Antibody Fv variants against a translation elongation factor-like protein

Target, a translation elongation factor-like protein (possibly one domain of it): MPQLEKVGEVTHYYTRIGVAVVRVTAPLRVGDRIAIKGHTTSFEQTVESMQIEHEAIEEAKPGDLIGLKVVDRVREGDIVYKVVE

Starting Fv, with heavy (H:) and light (L:) chains each numbered sequentially: VH: EVQLLESGGGLVQPGGSLRLSCAASGFTLRRYSMAWVRQAPGKGLEWVSLLLAFDGDMYYADSVKGRFTISRDNSKNTLFLQMNRLRVEDTAVYFCVRLIFSGGFYFDLWGRGTLVTVSS VL: DIQMTQSPSTLSASVGDRVTMTCRASQTISKYLAWYQQKPGKAPKLLIYQASTLQSGIPSRFSGSGSGTEFTLTISSLQPDDVATYYCQQTYDLFTFGLGTKVEIK

Predicted complex (target, then binder):
């Protein structure tokens, strides 16, 4: 059974370009498998691209406020989980 | 020094085409989302196009959709705007703009602009 | 689409005066707002982002406040170098600019 570790919370979503703003609460890396869940949200994806400040990043750390490209709609308050084996 | 320099503006007749260039120096253009913003003479600012660094996808304001194409050449560190089927209302100074992501998108670096005049 | 309304359209003040201008959004934009300064014949320059964060290199006499639908830009002591047009921009749903507030010295 896959396990889910909370790694962040969605604080905003740019609908027309598919970018979520995520407050990170645990380490998250490009290539990680994630699940995003909320009242109306439930899907999985691989982290393909993240940005902080003015550049792409490989790893996000607790406390970071990042941009995350997402494959489906998210809403403020949705939780981002890392999928762990 | 970090800067953006636009070129390629000029006088063109309605229905014509023009290609704008924006040379980036002091930073790697590919690492940033980039945009074009225009300002008609004596008027305010209007966002035109976005090239998203996250995935390379391109977005356009409704007023230019289907006529303008944003692109880049990473080997030359240069952004482009191809403008086809130009209209008089496209007359403006066109600014190349770099975006930063700091909890949201913001336009932190602007070029000097290049004037496009569409007139018979 | 989100409309941005700036007031006043023109503002005249004396050197040293405290200057305040407003920007209103047609719907809530949380804190996704930026302020830009543009001098005649020049490109705009970012002053404030996230409604209240001062951009690096901008004098501390500039400040921004507000959230939701109403925002203000304040210049605590107007200087001759501050003669410009000031634009607000929402960055909540792509990008829309206000029409600007032109600041002049009396």

All structures and outcomes here come from computation, and no affinity has been measured.

Variant 1. Mutating H:isoleucine 100 to methionine leaves computed binding about the same. This CDR-H3 residue lies against His54 in a target loop, and methionine keeps that contact. A flexible hydrophobic chain seems to cover the histidine ring as well as a branched one. The starting design remains the current lead.

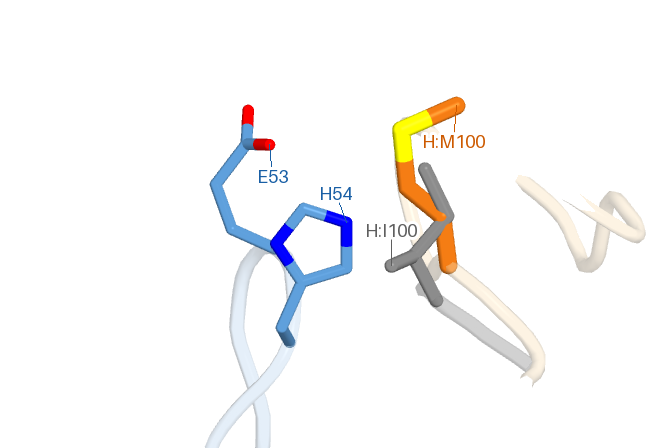
H:isoleucine 100 to methionine beside target Glu53 and His54, with the old side chain gray, the new one orange and the target residues blue. Here and below, any dashes link polar atoms that lie close in one sampled model; the text counts only contacts that most of the models share.

Variant 2. With H:isoleucine 100 to threonine, computed binding again holds level. The smaller, more polar side chain only grazes target Glu53 and His54, where isoleucine rests against His54. Close packing from this position appears to contribute little, and isoleucine stays.

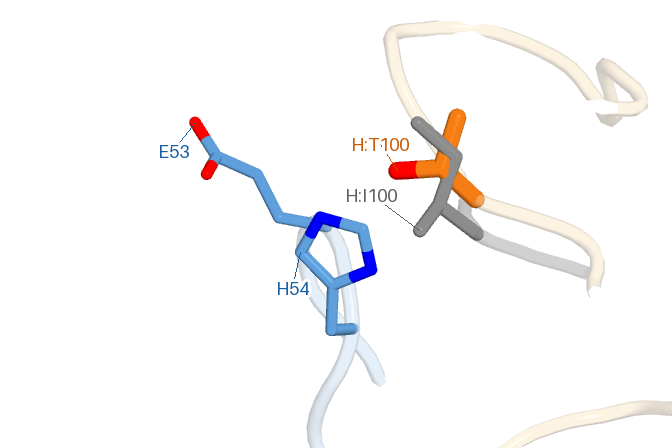
H:isoleucine 100 to threonine, near target Glu53 and His54.

Variant 3. In CDR-H1, H:arginine 31 to methionine makes no real difference to computed binding. Arginine forms a salt bridge with target Glu55 and a backbone hydrogen bond to target Gln51. Methionine keeps the hydrogen bond but has no charge to pair with the glutamate. The salt bridge looks dispensable, perhaps because water competes for both partners.

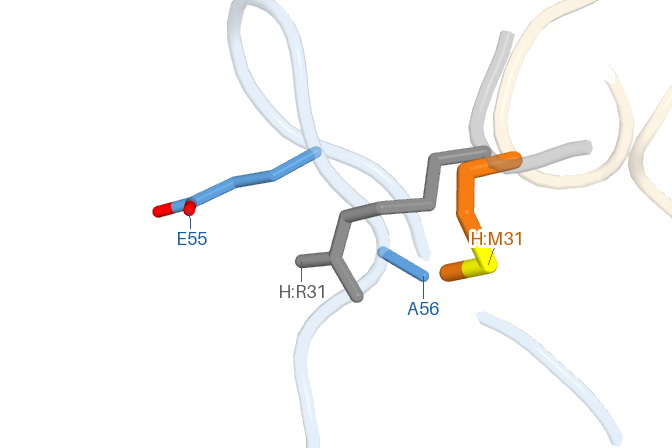
H:arginine 31 to methionine, with target Glu55 and Ala56.

Variant 4. Computed binding is essentially unchanged by H:arginine 31 to lysine. Although lysine is also positive, it makes neither the Glu55 salt bridge nor the Gln51 hydrogen bond, and only brushes target Gln51 and His54. Neither interaction seems essential in this background. The current lead keeps arginine.

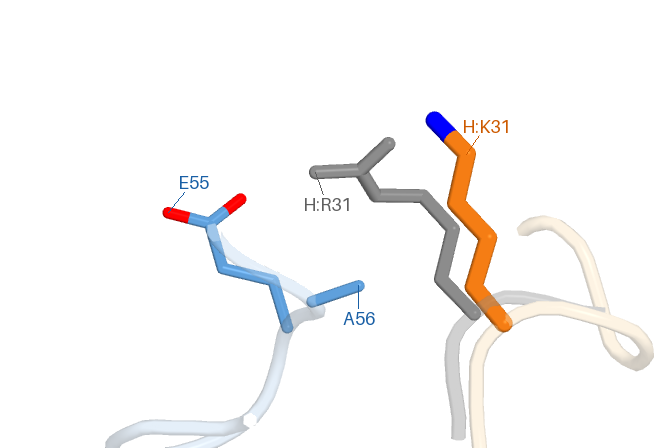
H:arginine 31 to lysine, with target Glu55 and Ala56.

Variant 5. Changing H:phenylalanine 101 to leucine in CDR-H3 makes computed binding go up. The ring lies across Val21, Ile66 and Gly67 on the target's strands, while the main chain hydrogen-bonds to the backbone of target Glu53. Leucine retains that bond and the Gly67 contact, and L:Tyr32 gains a hydrogen bond to the backbone of target Thr11. Since the side chain itself touches less, the benefit may come from a smaller residue letting the Fv settle more comfortably. This variant becomes the current lead.

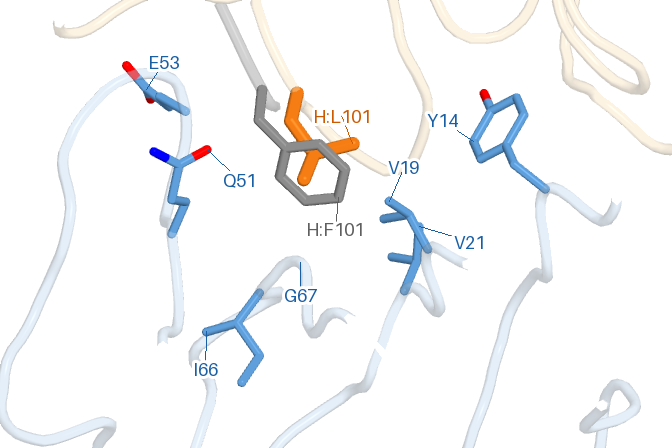
H:phenylalanine 101 to leucine, among target Tyr14, Val19, Val21, Gln51, Glu53, Ile66 and Gly67.

Variant 6. Computed binding goes down with L:tyrosine 92 to threonine. This CDR-L3 tyrosine both leans on target His12 and makes a backbone hydrogen bond to it. Threonine preserves the bond but loses the packing, which suggests that the broad aromatic surface against the histidine is worth keeping. The mutation is dropped.

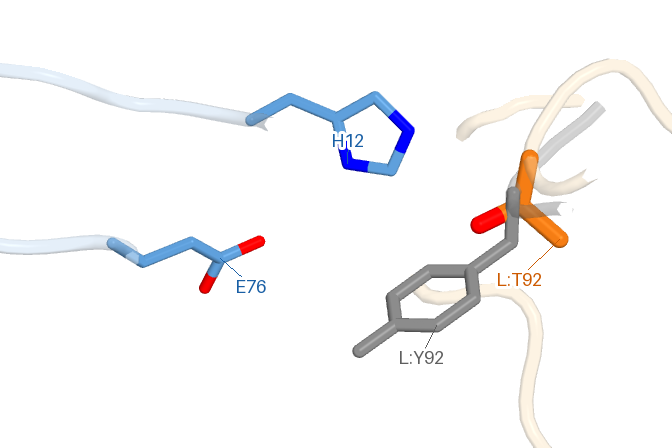
L:tyrosine 92 to threonine, with target His12 and Glu76.

Variant 7. Two mutations, H:serine 33 to threonine and H:phenylalanine 54 to leucine, come together, and computed binding goes up. In CDR-H1, the serine has no steady target contact and the threonine lightly touches target Gln51. In CDR-H2, the phenylalanine covers target Val19, Gln51, Gly67, Leu68 and Lys69. Leucine gives up Lys69, keeps the others, and reaches Ser49 and Met50, recovering a backbone hydrogen bond to Ser49 seen in the starting design.

Nearby, H:Asp55 now lies against target Lys69 and H:Tyr59 hydrogen-bonds to the backbone of target Ile17, while H:Leu52 loses contact with Ile17. Leucine may fit this largely nonpolar patch better, but neither mutation is tested alone, so the credit belongs to the pair. Both enter the current lead.

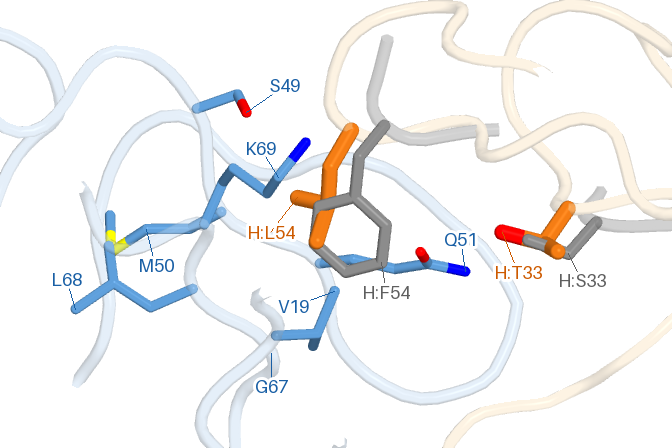
H:serine 33 to threonine and H:phenylalanine 54 to leucine, with target Val19, Ser49, Met50, Gln51, Gly67, Leu68 and Lys69.

Variant 8. For H:leucine 99 to phenylalanine, computed binding goes down. This CDR-H3 leucine has no steady contact with the target, and the ring only skims target His54. H:Leu101 gains contact with target Ile66, but H:Leu50 and H:Tyr59 lose their packing and hydrogen bond, respectively, with target Ile17. The extra bulk may disturb the neighboring loops, though the contacts do not establish a cause. Leucine is retained.

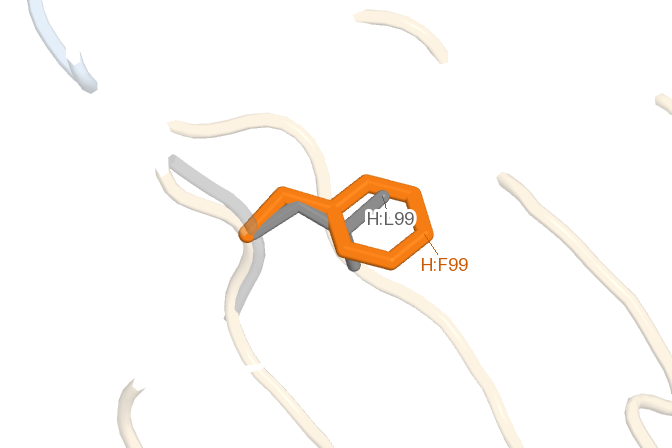
H:leucine 99 to phenylalanine, with no target residue close enough to be drawn.

Variant 9. Replacing L:threonine 91 with valine leaves computed binding where it was. This CDR-L3 position makes a backbone hydrogen bond to target Tyr14 with either residue. Valine has nearly the shape of threonine without its hydroxyl, so that group appears unnecessary. The current lead is unchanged.

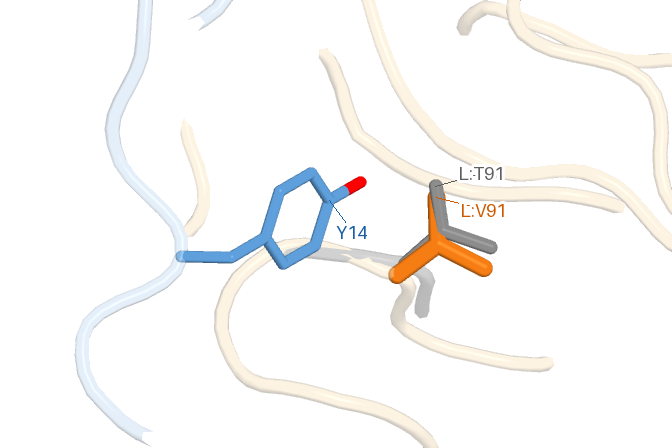
L:threonine 91 to valine, beside target Tyr14.

Variant 10. The mutation H:leucine 29 to isoleucine has no appreciable effect on computed binding. Neither residue makes steady contact with the target from this CDR-H1 position. H:Leu50 loses its contact with target Ile17 at no evident cost, so that loss alone is unlikely to explain variant 8. The mutation is not carried forward.

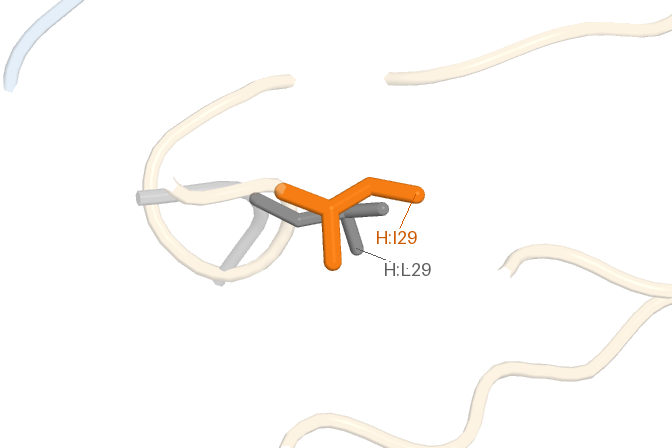
H:leucine 29 to isoleucine, with no target residue near enough to show.

Variant 11. With H:leucine 101 to isoleucine, computed binding goes down. In the current lead, the leucine's steady interaction is its main-chain hydrogen bond to target Glu53. Isoleucine keeps it and adds packing against target Gln51 and Glu53, so the contacts do not explain the decline. One possibility is that branching next to the backbone suits this loop poorly. Leucine stays, having fared better than both its isomer and the larger phenylalanine.

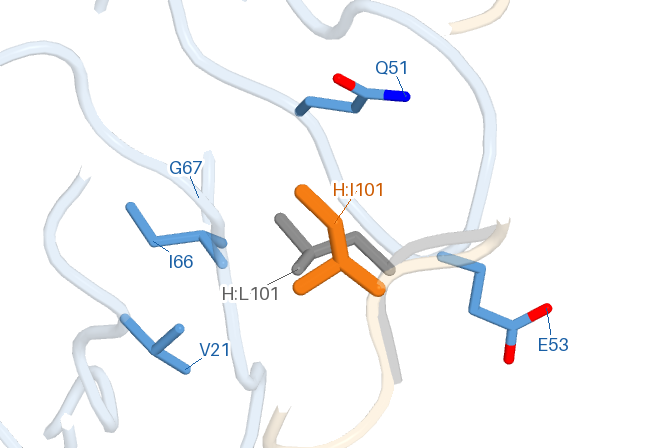
H:leucine 101 to isoleucine, among target Val21, Gln51, Glu53, Ile66 and Gly67.

Variant 12. Computed binding holds steady for H:isoleucine 100 to phenylalanine. Both side chains rest against target Glu53 and His54. H:Arg98 gains packing and H:Asp108 a hydrogen bond with His54, while H:Phe105 loses contact with target Ile17. With methionine and threonine also neutral, position 100 seems tolerant of quite different sizes and shapes. Isoleucine remains in the current lead.

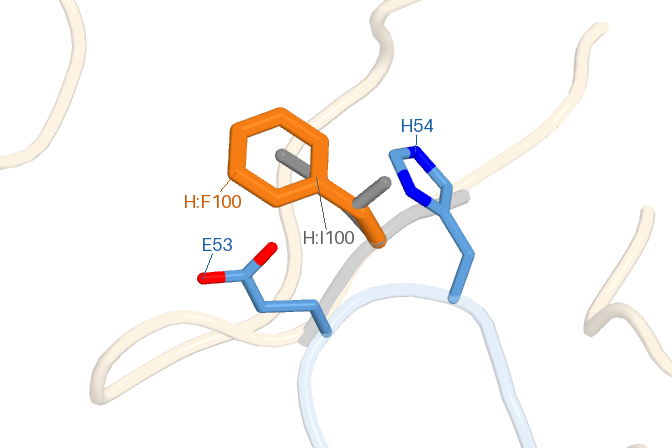
H:isoleucine 100 to phenylalanine, beside target Glu53 and His54.

Variant 13. Mutating H:threonine 33 to tyrosine sends computed binding down. Where threonine just reaches target Gln51, the ring presses against both Gln51 and Val19. H:Arg31 gains hydrogen bonds to the backbone of target Ala56, and H:Tyr32 meets target Glu55. However, H:Leu52 and H:Leu54 both lose Val19, and H:Leu54 loses its backbone hydrogen bond to target Ser49. The tyrosine appears to win its contacts by displacing CDR-H2, and it is not kept.

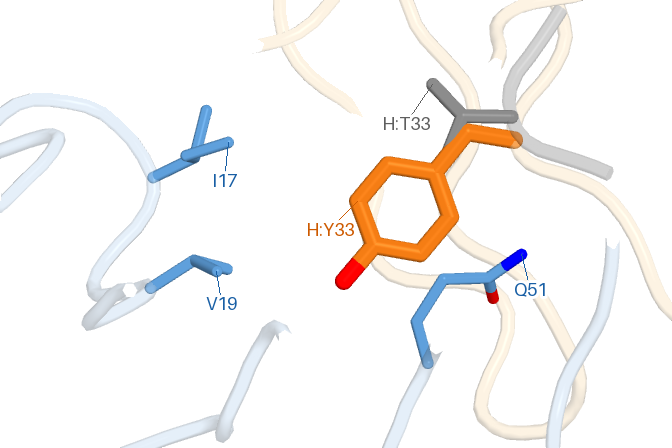
H:threonine 33 to tyrosine, with target Ile17, Val19 and Gln51.

Variant 14. Computed binding goes down sharply with L:threonine 91 to tryptophan. The indole lies against target Tyr14, but the position's backbone hydrogen bond to that residue disappears. So do the backbone hydrogen bonds from H:Phe105 to Tyr14 and from L:Asp93 to target Arg16, along with the contact between H:Leu50 and target Ile17. New heavy-chain contacts with target Val19, Ile52 and Glu55 do not compensate. Given that valine is tolerated, the likely problem is bulk that pries apart the bonding around Tyr14. Threonine stays.

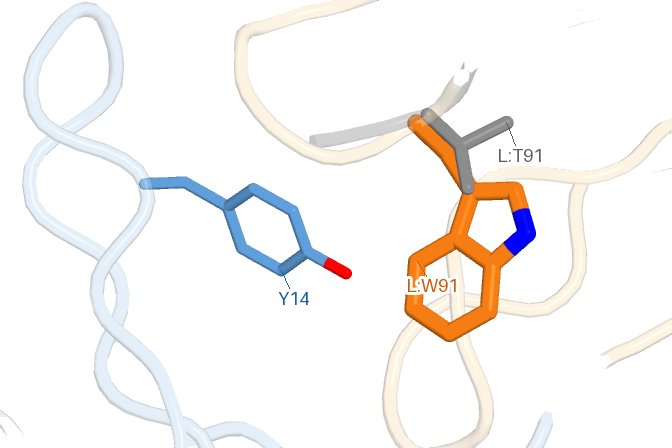
L:threonine 91 to tryptophan, beside target Tyr14.

Variant 15. The change of H:threonine 33 to isoleucine also makes computed binding go down. Isoleucine sits more firmly against target Gln51 than threonine does, and the surroundings shift as they do with tyrosine. H:Arg31 and H:Tyr32 gain contacts with target Ala56 and Glu55, while H:Leu52 and H:Leu54 lose target Val19 and the H:Leu54 bond to Ser49 breaks. The shared pattern suggests there is little room here for anything larger than threonine, which is retained.

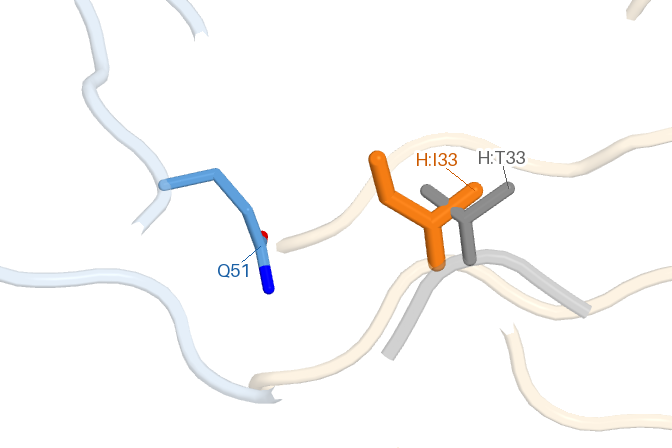
H:threonine 33 to isoleucine, beside target Gln51.

Variant 16. With H:tyrosine 32 to alanine in CDR-H1, computed binding goes up. The tyrosine lies against target His54, which alanine hardly reaches. H:Arg98 now hydrogen-bonds to that histidine, H:Thr33 hydrogen-bonds to target Gln51, and the main chain of H:Arg31 bonds to that of target Ala56. At target Ile17, the H:Tyr59 hydrogen bond and the H:Phe105 contact are lost.

Removing the ring plausibly lets polar neighbors approach this target loop. The Ala56 bond also appears in variants 13 and 15, but here it comes without sacrificing the hold of CDR-H2 on Val19 and Ser49. This variant becomes the current lead.

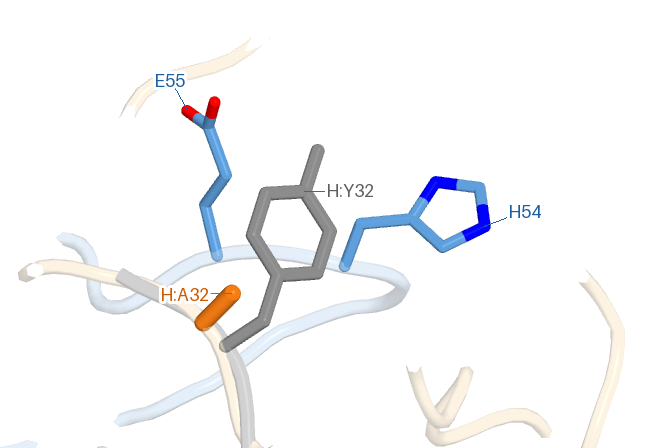
H:tyrosine 32 to alanine, with target His54 and Glu55.

Variant 17. For H:glycine 103 to asparagine in CDR-H3, computed binding goes down. Glycine only grazes target Val21 and Leu65, whereas asparagine hydrogen-bonds to target Thr11 and rests against Leu65. These added contacts do not account for the result. The loop may need glycine's backbone freedom, or a polar amide may be costly beside these nonpolar residues. Glycine stays.

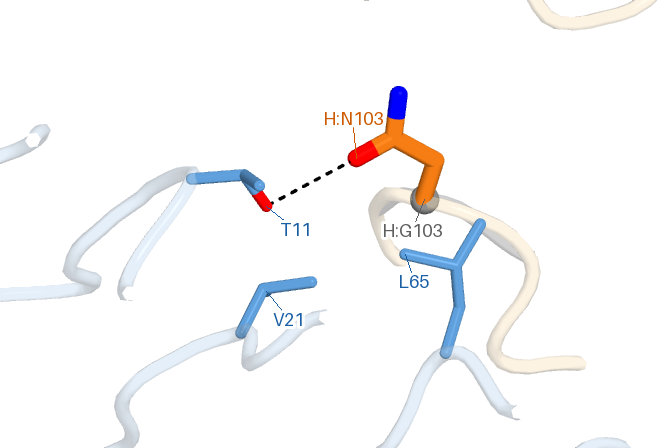
H:glycine 103 to asparagine, with target Thr11, Val21 and Leu65.

The best design overall is variant 16, which carries H:tyrosine 32 to alanine, H:serine 33 to threonine, H:phenylalanine 54 to leucine and H:phenylalanine 101 to leucine. Its computed binding is far above that of the starting design, and its interface is predicted with confidence.

Final sequence: VH: EVQLLESGGGLVQPGGSLRLSCAASGFTLRRATMAWVRQAPGKGLEWVSLLLALDGDMYYADSVKGRFTISRDNSKNTLFLQMNRLRVEDTAVYFCVRLILSGGFYFDLWGRGTLVTVSS VL: DIQMTQSPSTLSASVGDRVTMTCRASQTISKYLAWYQQKPGKAPKLLIYQASTLQSGIPSRFSGSGSGTEFTLTISSLQPDDVATYYCQQTYDLFTFGLGTKVEIK

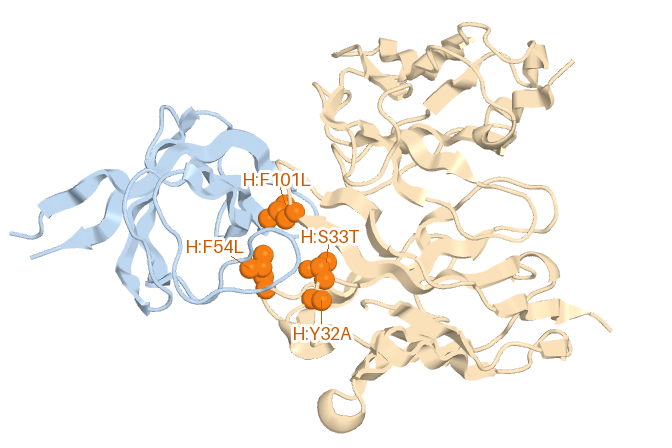
The final complex, with the target pale blue, the binder pale orange and the side chains that differ from the start as orange spheres.

Around target His12, Tyr14 and Arg16, the predictions favor intact backbone hydrogen bonds from L:Thr91, L:Tyr92, L:Asp93 and H:Phe105. L:91 should stay small, as threonine or valine, and L:92 does better with its aromatic ring against His12. L:Asp93 also pairs with Arg16, while L:Leu94, H:Leu50 and H:Tyr59 cover target Ile17, although these side chains are not varied.

Across the target's strands and the loop from Ser49 to Ala56, the predictions favor moderate hydrophobic side chains with polar partners alongside. Leucine at H:101 meets Gln51 and Ile66 and bonds through its backbone to Glu53. Leucine at H:54, adopted together with threonine at H:33, covers Val19 and Gly67 and bonds to Ser49. Alanine at H:32 appears to leave room for H:Thr33 to bond to Gln51 and H:Arg98 to His54. In the final model, H:Asp55 and H:Asp57 also balance the charge of target Lys69.

H:31 and H:100 accept every substitution tried, with no predicted gain. The predictions argue against extra bulk at H:33, H:99 and especially L:91, against isoleucine at H:101, and against asparagine in place of H:Gly103. On this target, a larger side chain often adds contacts of its own while computed binding goes down, so the predictions favor residues that leave their neighbors' packing and backbone hydrogen bonds in place.